A nanobody against a bacterial DUF4286 family protein

A proline lying within a helix was the most distinctive residue of this site on a bacterial DUF4286 family protein. Lacking a backbone NH and carrying a rigid ring, it offered the binder, a 122-residue nanobody, a small nonpolar surface among polar neighbours. None of these nanobodies was made or assayed, and all structures and binding effects are predictions.

Target sequence: MSLYYIISCDAVPGEEENLDEFLSQRAVPFWVSQPGVRAVQVLGTILSDDSKRLIIIEVADLEDLERIQAQREHRHLRRQLLAYAGHATSQIYYTVAFVSAP

Starting nanobody: QVQLVESGGGSAQPGGSLRLSCAVSGSIFSKYLLGWFRQAPGKQRELVARITGEDNTANYADSVKGRFTISRDNGWNTVYLQSNSLKPEDSAVYYCNVLDWDKSRREYLQYWGQGTQVTVSS

The two are predicted to dock like this:
Amino acid sequence: MSLYYIISCDAVPGEEENLDEFLSQRAVPFWVSQPGVRAVQVLGTILSDDSKRLIIIEVADLEDLERIQAQREHRHLRRQLLAYAGHATSQIYYTVAFVSAP
Amino acid sequence: QVQLVESGGGSAQPGGSLRLSCAVSGSIFSKYLLGWFRQAPGKQRELVARITGEDNTANYADSVKGRFTISRDNGWNTVYLQSNSLKPEDSAVYYCNVLDWDKSRREYLQYWGQGTQVTVSS
């Protein structure tokens, strides 16, 4: 069963397009290139006036996540995110239940 | 639209070398995320190496670090895997992989080659 590393952030006002460009062109390539990462998805909100984004990273296990987080490039990426988002929070999730619909 | 053709597979002795090549058809090769995966019989496909766009940042599986090198040639639209110090454990079908950002769909489109067999004698 995978773990899910989920980062929640809000764009600095006026930086929404730059945040989305950073997420798609810098953050996704970083994460998807790491051994142990199974999927990367970036979500935004609809039907609201916020600028919230969720970056959802599916990893094989905690050891893989810890190895990735220890990299200098990860720390650099996090600093760059804060230029567009102002602040961010993150948590690690495990699966409580799952089924694919046919 | 994007087609990938691997070559360079074959047989090797332990300690030997092979250079895998993947010719990529497509419009904007220099922006692709390029990678090599491998799959041995009865095992899951695993990432071997991936190289990002023009900054050539490479990531490697721990099992191949120091022995394998991924590189790209934007002039020939080709990605390579130089595989040195080969071990029997490296025997697998190797697949070329491309991720291509489609801005209008807001997704990375994924393409795979047909695979090339690498066999290292035991």

Numbering runs sequentially along each chain and follows no antibody scheme. At the start, L33 in the binder's CDR1 rested on that proline, target P29. Framework L47 met target P35, while R50 and N59 in CDR2 lay against target S33. In CDR3, L99 touched target V32, W101 covered target S24 and Q25, and Y108 hydrogen-bonded to the backbone of target S24 while contacting V28 and P29. Each step edited the template, meaning the best design up to that point, and was compared with it.

1. N59Q, in CDR2, made predicted binding far weaker. The asparagine had lain against target S33, and with glutamine the complex could not be placed reliably. Since the edit kept the amide and added only a methylene, the extra length was the likely difficulty.

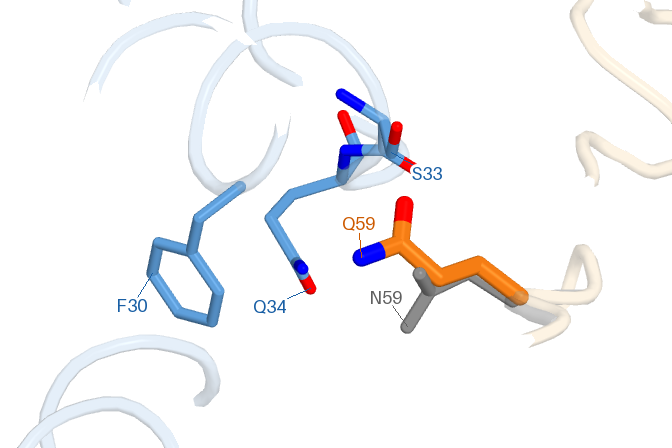
N59Q laid onto the template's pose near target F30, S33 and Q34, with the old side chain gray, the new one orange and target residues blue. Only one of the repeated predictions is pictured each time, with dashes for its possible hydrogen bonds; the description keeps to bonds found in a majority of the models.

2. R50N, also in CDR2, was inferior by the score. The arginine had reached target S33, whereas the variant had no dependable pose. Asparagine is shorter and uncharged, and perhaps could not span the gap to the helix.

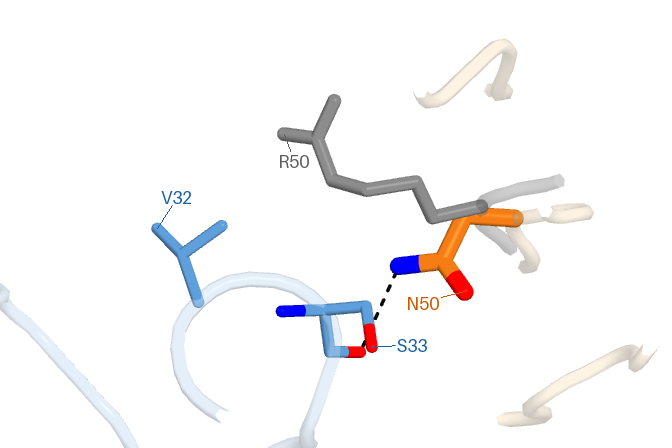
R50N beside target V32 and S33.

3. With K31I, Y32V and L33V together in CDR1, predicted binding was stronger, and this became the template. Binder position 31 made no steady contact before or after. Y32 had made none either, but its valine replacement settled against target Q25 and P29, and binder V33 kept the contact with P29. Binder S30 gained a hydrogen bond to target Q25, R50 gained one to the backbone of target V32, and E54 met target R26. The binder's L99 left target V32, and its Y108 left P29. Smaller side chains may have let CDR1 sit closer to the helix, though no single edit could be credited.

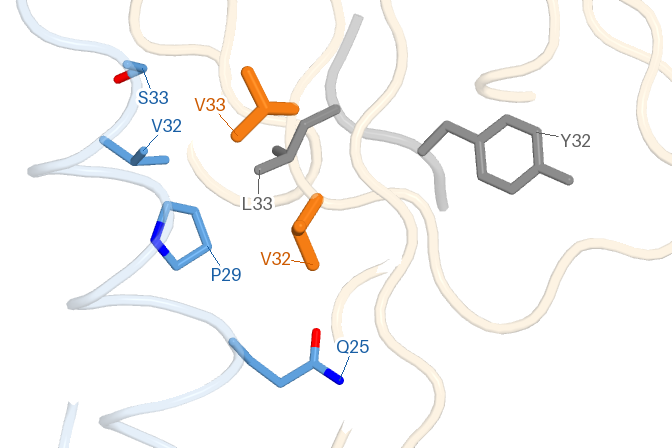
L33V and Y32V with target Q25, P29, V32 and S33.

4. V32S in CDR1 was expected to give a much weaker binder. The valine had fitted against target Q25 and P29, and the serine variant yielded no trustworthy pose. A small hydroxyl side chain probably left too little nonpolar surface to cover the proline ring.

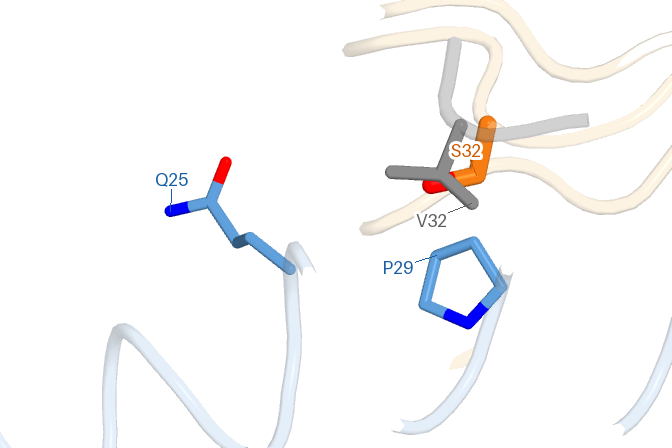
V32S next to target Q25 and P29.

5. S30T, in CDR1, left predicted binding about the same, and the template was retained. Serine had hydrogen-bonded to target Q25, which threonine only grazed. That bond apparently contributed little.

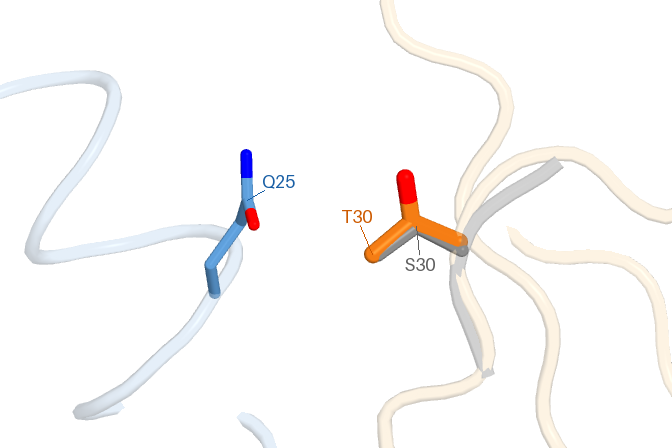
S30T and target Q25.

6. The combination of V32Y in CDR1 with R50V and T52S in CDR2 was far inferior by the score. In the template, binder V32 had contacted target Q25 and P29, T52 had touched P29, and R50 had bonded to the backbone of target V32 while lying on S33. No reliable pose remained. Restoring a bulky ring, removing a hydrogen-bond donor and trimming a methyl group could each have contributed.

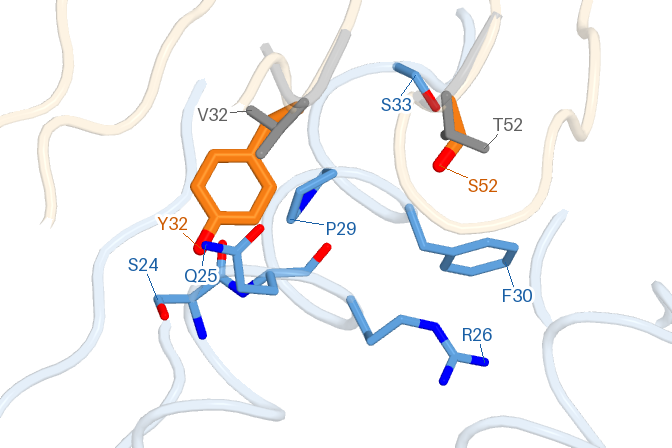
V32Y and T52S laid onto the template's pose, near target Q25, R26, P29 and F30.

7. After T52V alone, in CDR2, predicted binding was much weaker. Valine touched target P29 just as threonine had, but binder L47 lost target P35, and both E54 and D55 lost target R26, the latter giving up a salt bridge. The two side chains are nearly the same shape, so the threonine hydroxyl may have helped hold CDR2 in position.

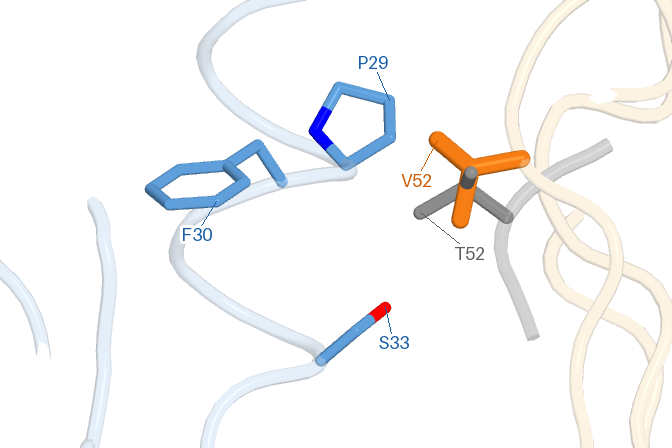
T52V with target P29, F30 and S33.

8. Y108D, in CDR3, produced a design expected to be a far weaker binder. Tyrosine had hydrogen-bonded to the backbone of target S24 and leaned on V28, and without it the pose was uncertain. A short carboxylate can neither donate that bond nor cover a valine, which plausibly accounted for the loss.

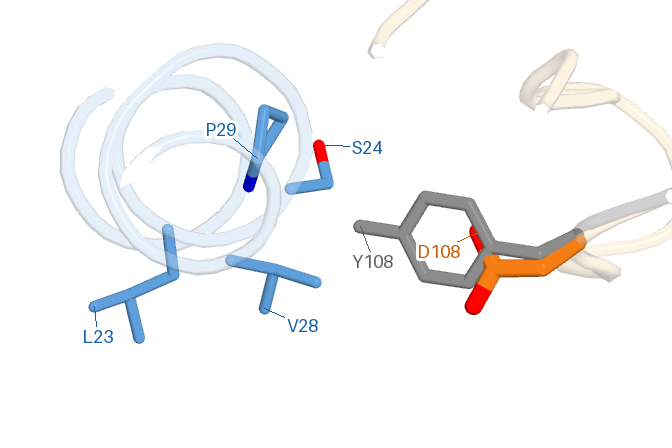
Y108D laid onto the template's pose beside target L23, S24, V28 and P29.

9. The CDR1 edit V32L was inferior by the score. Leucine kept target P29 but lost the valine's contact with Q25. Binder S30 also lost its bond to Q25, E54 and D55 parted from target R26, and D55 came near the like-charged target E73. Taken with step 4, this suggested that the position needed a compact shape as well as nonpolar character.

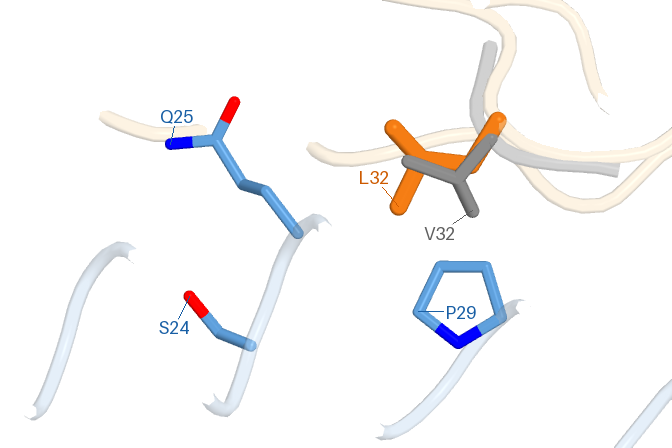
V32L near target S24, Q25 and P29.

10. V33I in CDR1, joined by K103E and Y108L in CDR3, made predicted binding far weaker. In the template, binder V33 had rested on target P29, K103 had formed salt bridges with target E17 and E21, and Y108 had held target S24 and V28. The variant could not be positioned with confidence. A glutamate facing two glutamates should be repelled, and leucine has no hydroxyl to offer, but this step could not separate the effects.

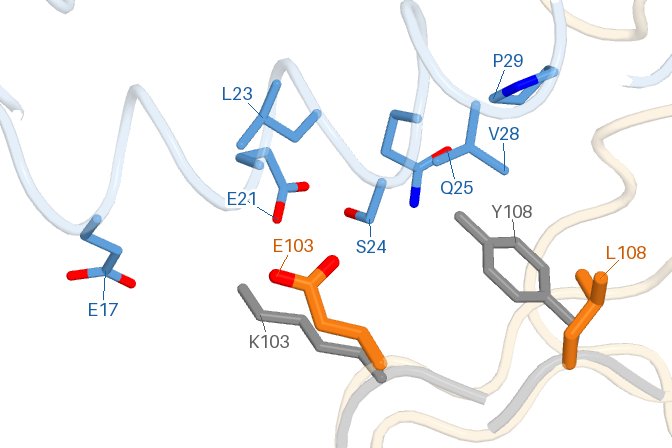
Y108L and K103E laid onto the template's pose, with target E17, E21, S24 and V28.

11. Y108Q, in CDR3, was far inferior by the score. No dependable pose replaced the one in which tyrosine bonded to the backbone of target S24 and touched V28. Glutamine can donate a hydrogen bond and has no charge, so this result and step 8 together pointed to the reach and flat surface of the aromatic ring.

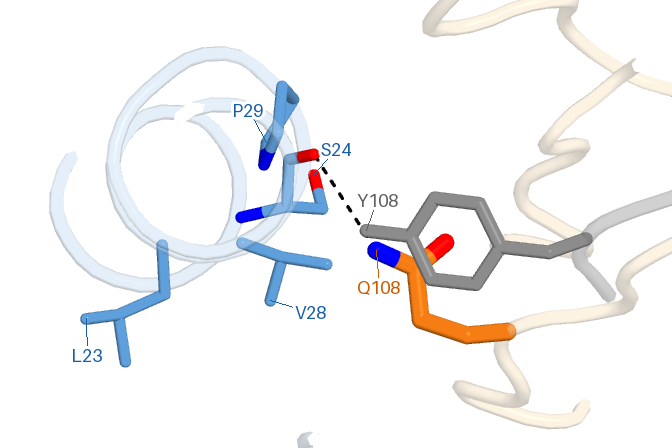
Y108Q beside target L23, S24, V28 and P29.

12. Q110E, in CDR3, was expected to give a stronger binder and was carried forward as the template. Neither side chain made steady contact with the target. Elsewhere, binder D55 lost its salt bridge to target R26 and approached target E73, both seemingly unfavorable changes. The contacts did not explain the gain.

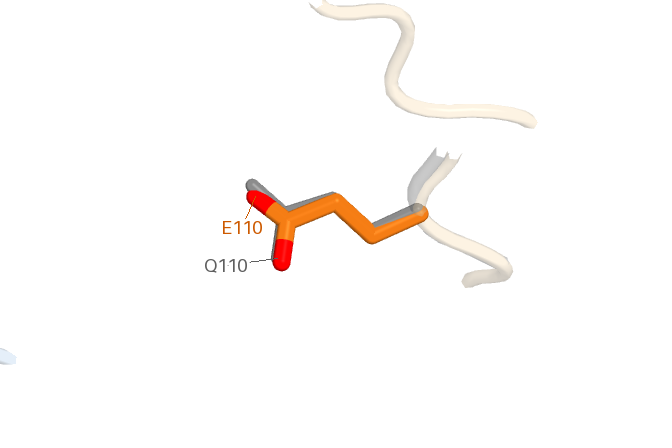
Q110E, with no target residue close enough to be drawn.

13. With V33I by itself in CDR1, predicted binding was much weaker. Isoleucine still touched target P29, and binder D55 recovered its salt bridge with target R26. However, binder L47 lost target P35, and N59 lost its close fit against the loop residues Q34 and P35. One extra carbon over the proline may have tilted the nanobody away from that loop.

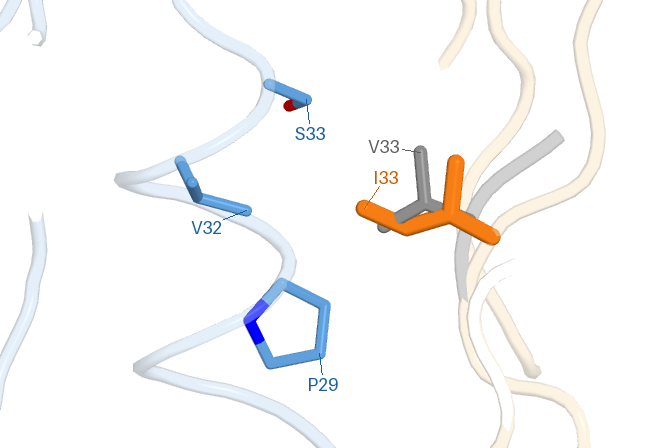
V33I with target P29, V32 and S33.

14. E54D and N59L in CDR2, made along with Y108M in CDR3, were far inferior by the score. Binder E54 had no steady contact in this template, but N59 had hydrogen-bonded to target S33 and Q34 and fitted against Q34 and P35, while Y108 had engaged target S24 and V28. No convincing pose emerged. A bulkier residue at 59 and the missing ring at 108 both echoed earlier steps, though neither was isolated here.

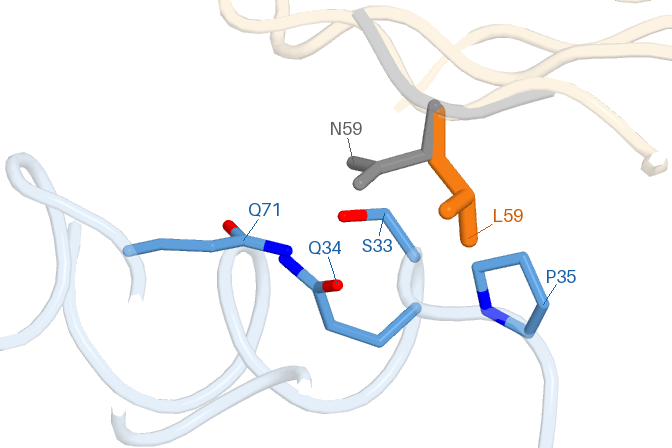
N59L laid onto the template's pose near target S33, Q34, P35 and Q71.

15. T57I, in CDR2, made predicted binding far stronger, and the variant became the template. Threonine had only brushed target E73, whereas isoleucine nestled against both F30 and E73. Binder D55 moved away from E73 and regained its salt bridge with target R26. The larger nonpolar side chain probably buried part of the phenylalanine ring and the glutamate's hydrocarbon stem, giving CDR2 a further foothold.

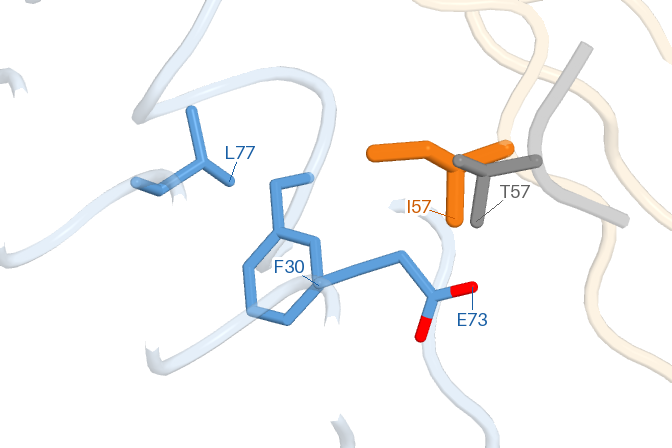
T57I with target F30, E73 and L77.

16. I57K, at the same CDR2 position, was expected to yield a much weaker binder. Lysine lost target F30 and scarcely reached E73, forming no salt bridge despite the opposite charge. Binder D55 again approached E73, binder V32 lost target Q25, and K103 lost its salt bridge to target E17. With threonine, isoleucine and lysine compared, this patch appeared to reward nonpolar contact over charge pairing.

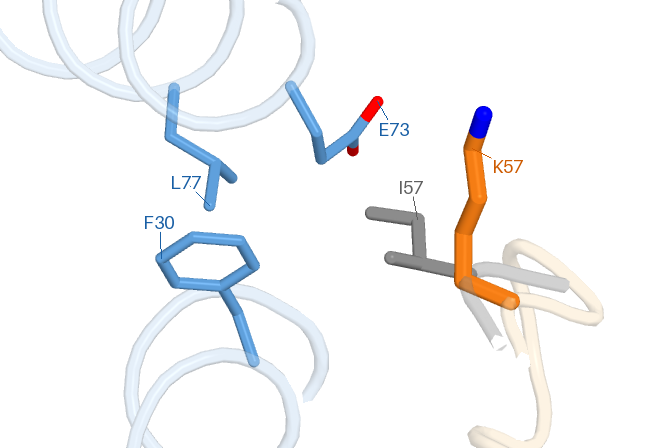
I57K with target F30, E73 and L77.

17. E54S, in CDR2, was about level by the score, so the template stayed. Glutamate had lain against target R26, while serine made only glancing contact with Q25 and R26. The acidic side chain seemed dispensable, perhaps because neighbouring D55 already paired with the arginine.

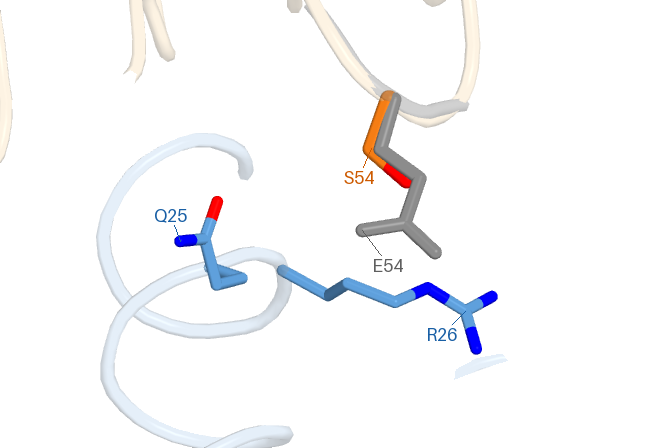
E54S near target Q25 and R26.

18. N59G, in CDR2, left predicted binding essentially unchanged and was not adopted. Asparagine had hydrogen-bonded to target S33 and Q34 and fitted against both and P35; glycine barely reached any of them. Those bonds may have only repaid the cost of shedding water. Considering step 1, albeit on an earlier template, the position seemed to tolerate lost bulk better than added bulk.

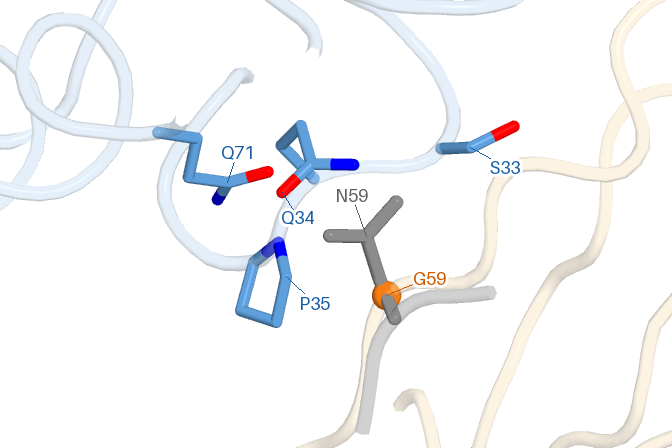
N59G beside target S33, Q34, P35 and Q71.

19. S30L in CDR1, with R50D and E54D in CDR2, made predicted binding far weaker. The nanobody adopted a different pose. Leucine made no steady contact where serine had bonded to target Q25. Binder position 50 exchanged target V32 and S33 for a salt bridge with R79, and position 54 exchanged target R26 for a salt bridge with R75. The new charge pairs evidently did not make up for the original fit, although the responsible edit could not be singled out.

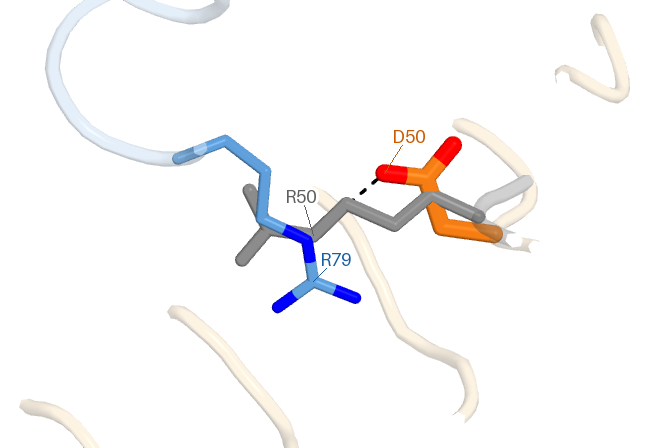
R50D and target R79, with the template laid onto the variant's pose.

The best design overall was the template from step 15, carrying K31I, Y32V, L33V, T57I and Q110E. Its interface was modelled with confidence, and its predicted binding was far stronger than that of the starting nanobody.

Final nanobody: QVQLVESGGGSAQPGGSLRLSCAVSGSIFSIVVLGWFRQAPGKQRELVARITGEDNIANYADSVKGRFTISRDNGWNTVYLQSNSLKPEDSAVYYCNVLDWDKSRREYLEYWGQGTQVTVSS

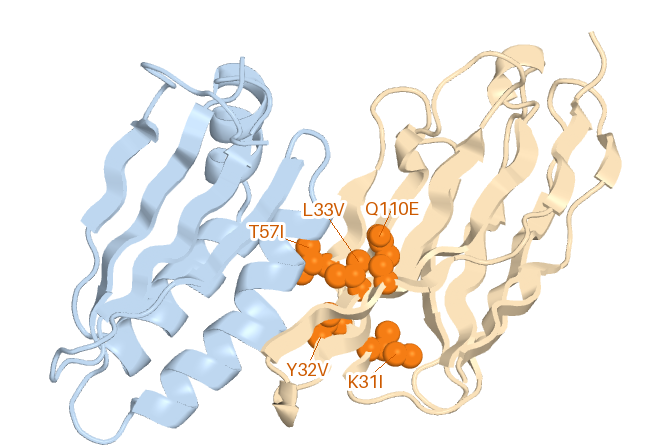
The whole final complex, with the target pale blue, the binder pale orange and side chains that differ from the start as orange spheres.

For this target, the predictions favored a close, compact fit around P29, with valines at binder positions 32 and 33 and threonine at 52. They favored a branched nonpolar side chain, isoleucine, at binder 57 against target F30 and E73. Along the P29 helix they preferred tyrosine at binder 108, bonding to the backbone of target S24 and covering V28, and arginine at binder 50, reaching the backbone of target V32. Glutamate at binder 110 was favored for reasons the contacts did not reveal.

The binder's L47 on target P35, W101 on S24, D55 paired with R26, and K103 paired with E17 and E21 completed the modelled interface, but none was edited alone. Binder positions 30, 54 and 59 accepted threonine, serine and glycine respectively with little predicted change. The predictions argued against larger side chains at binder 32, 33 and 59, serine at 32, shortening the arginine at 50, losing the hydroxyl at 52, removing the ring at 108, and placing lysine at 57 in place of nonpolar cover for target F30.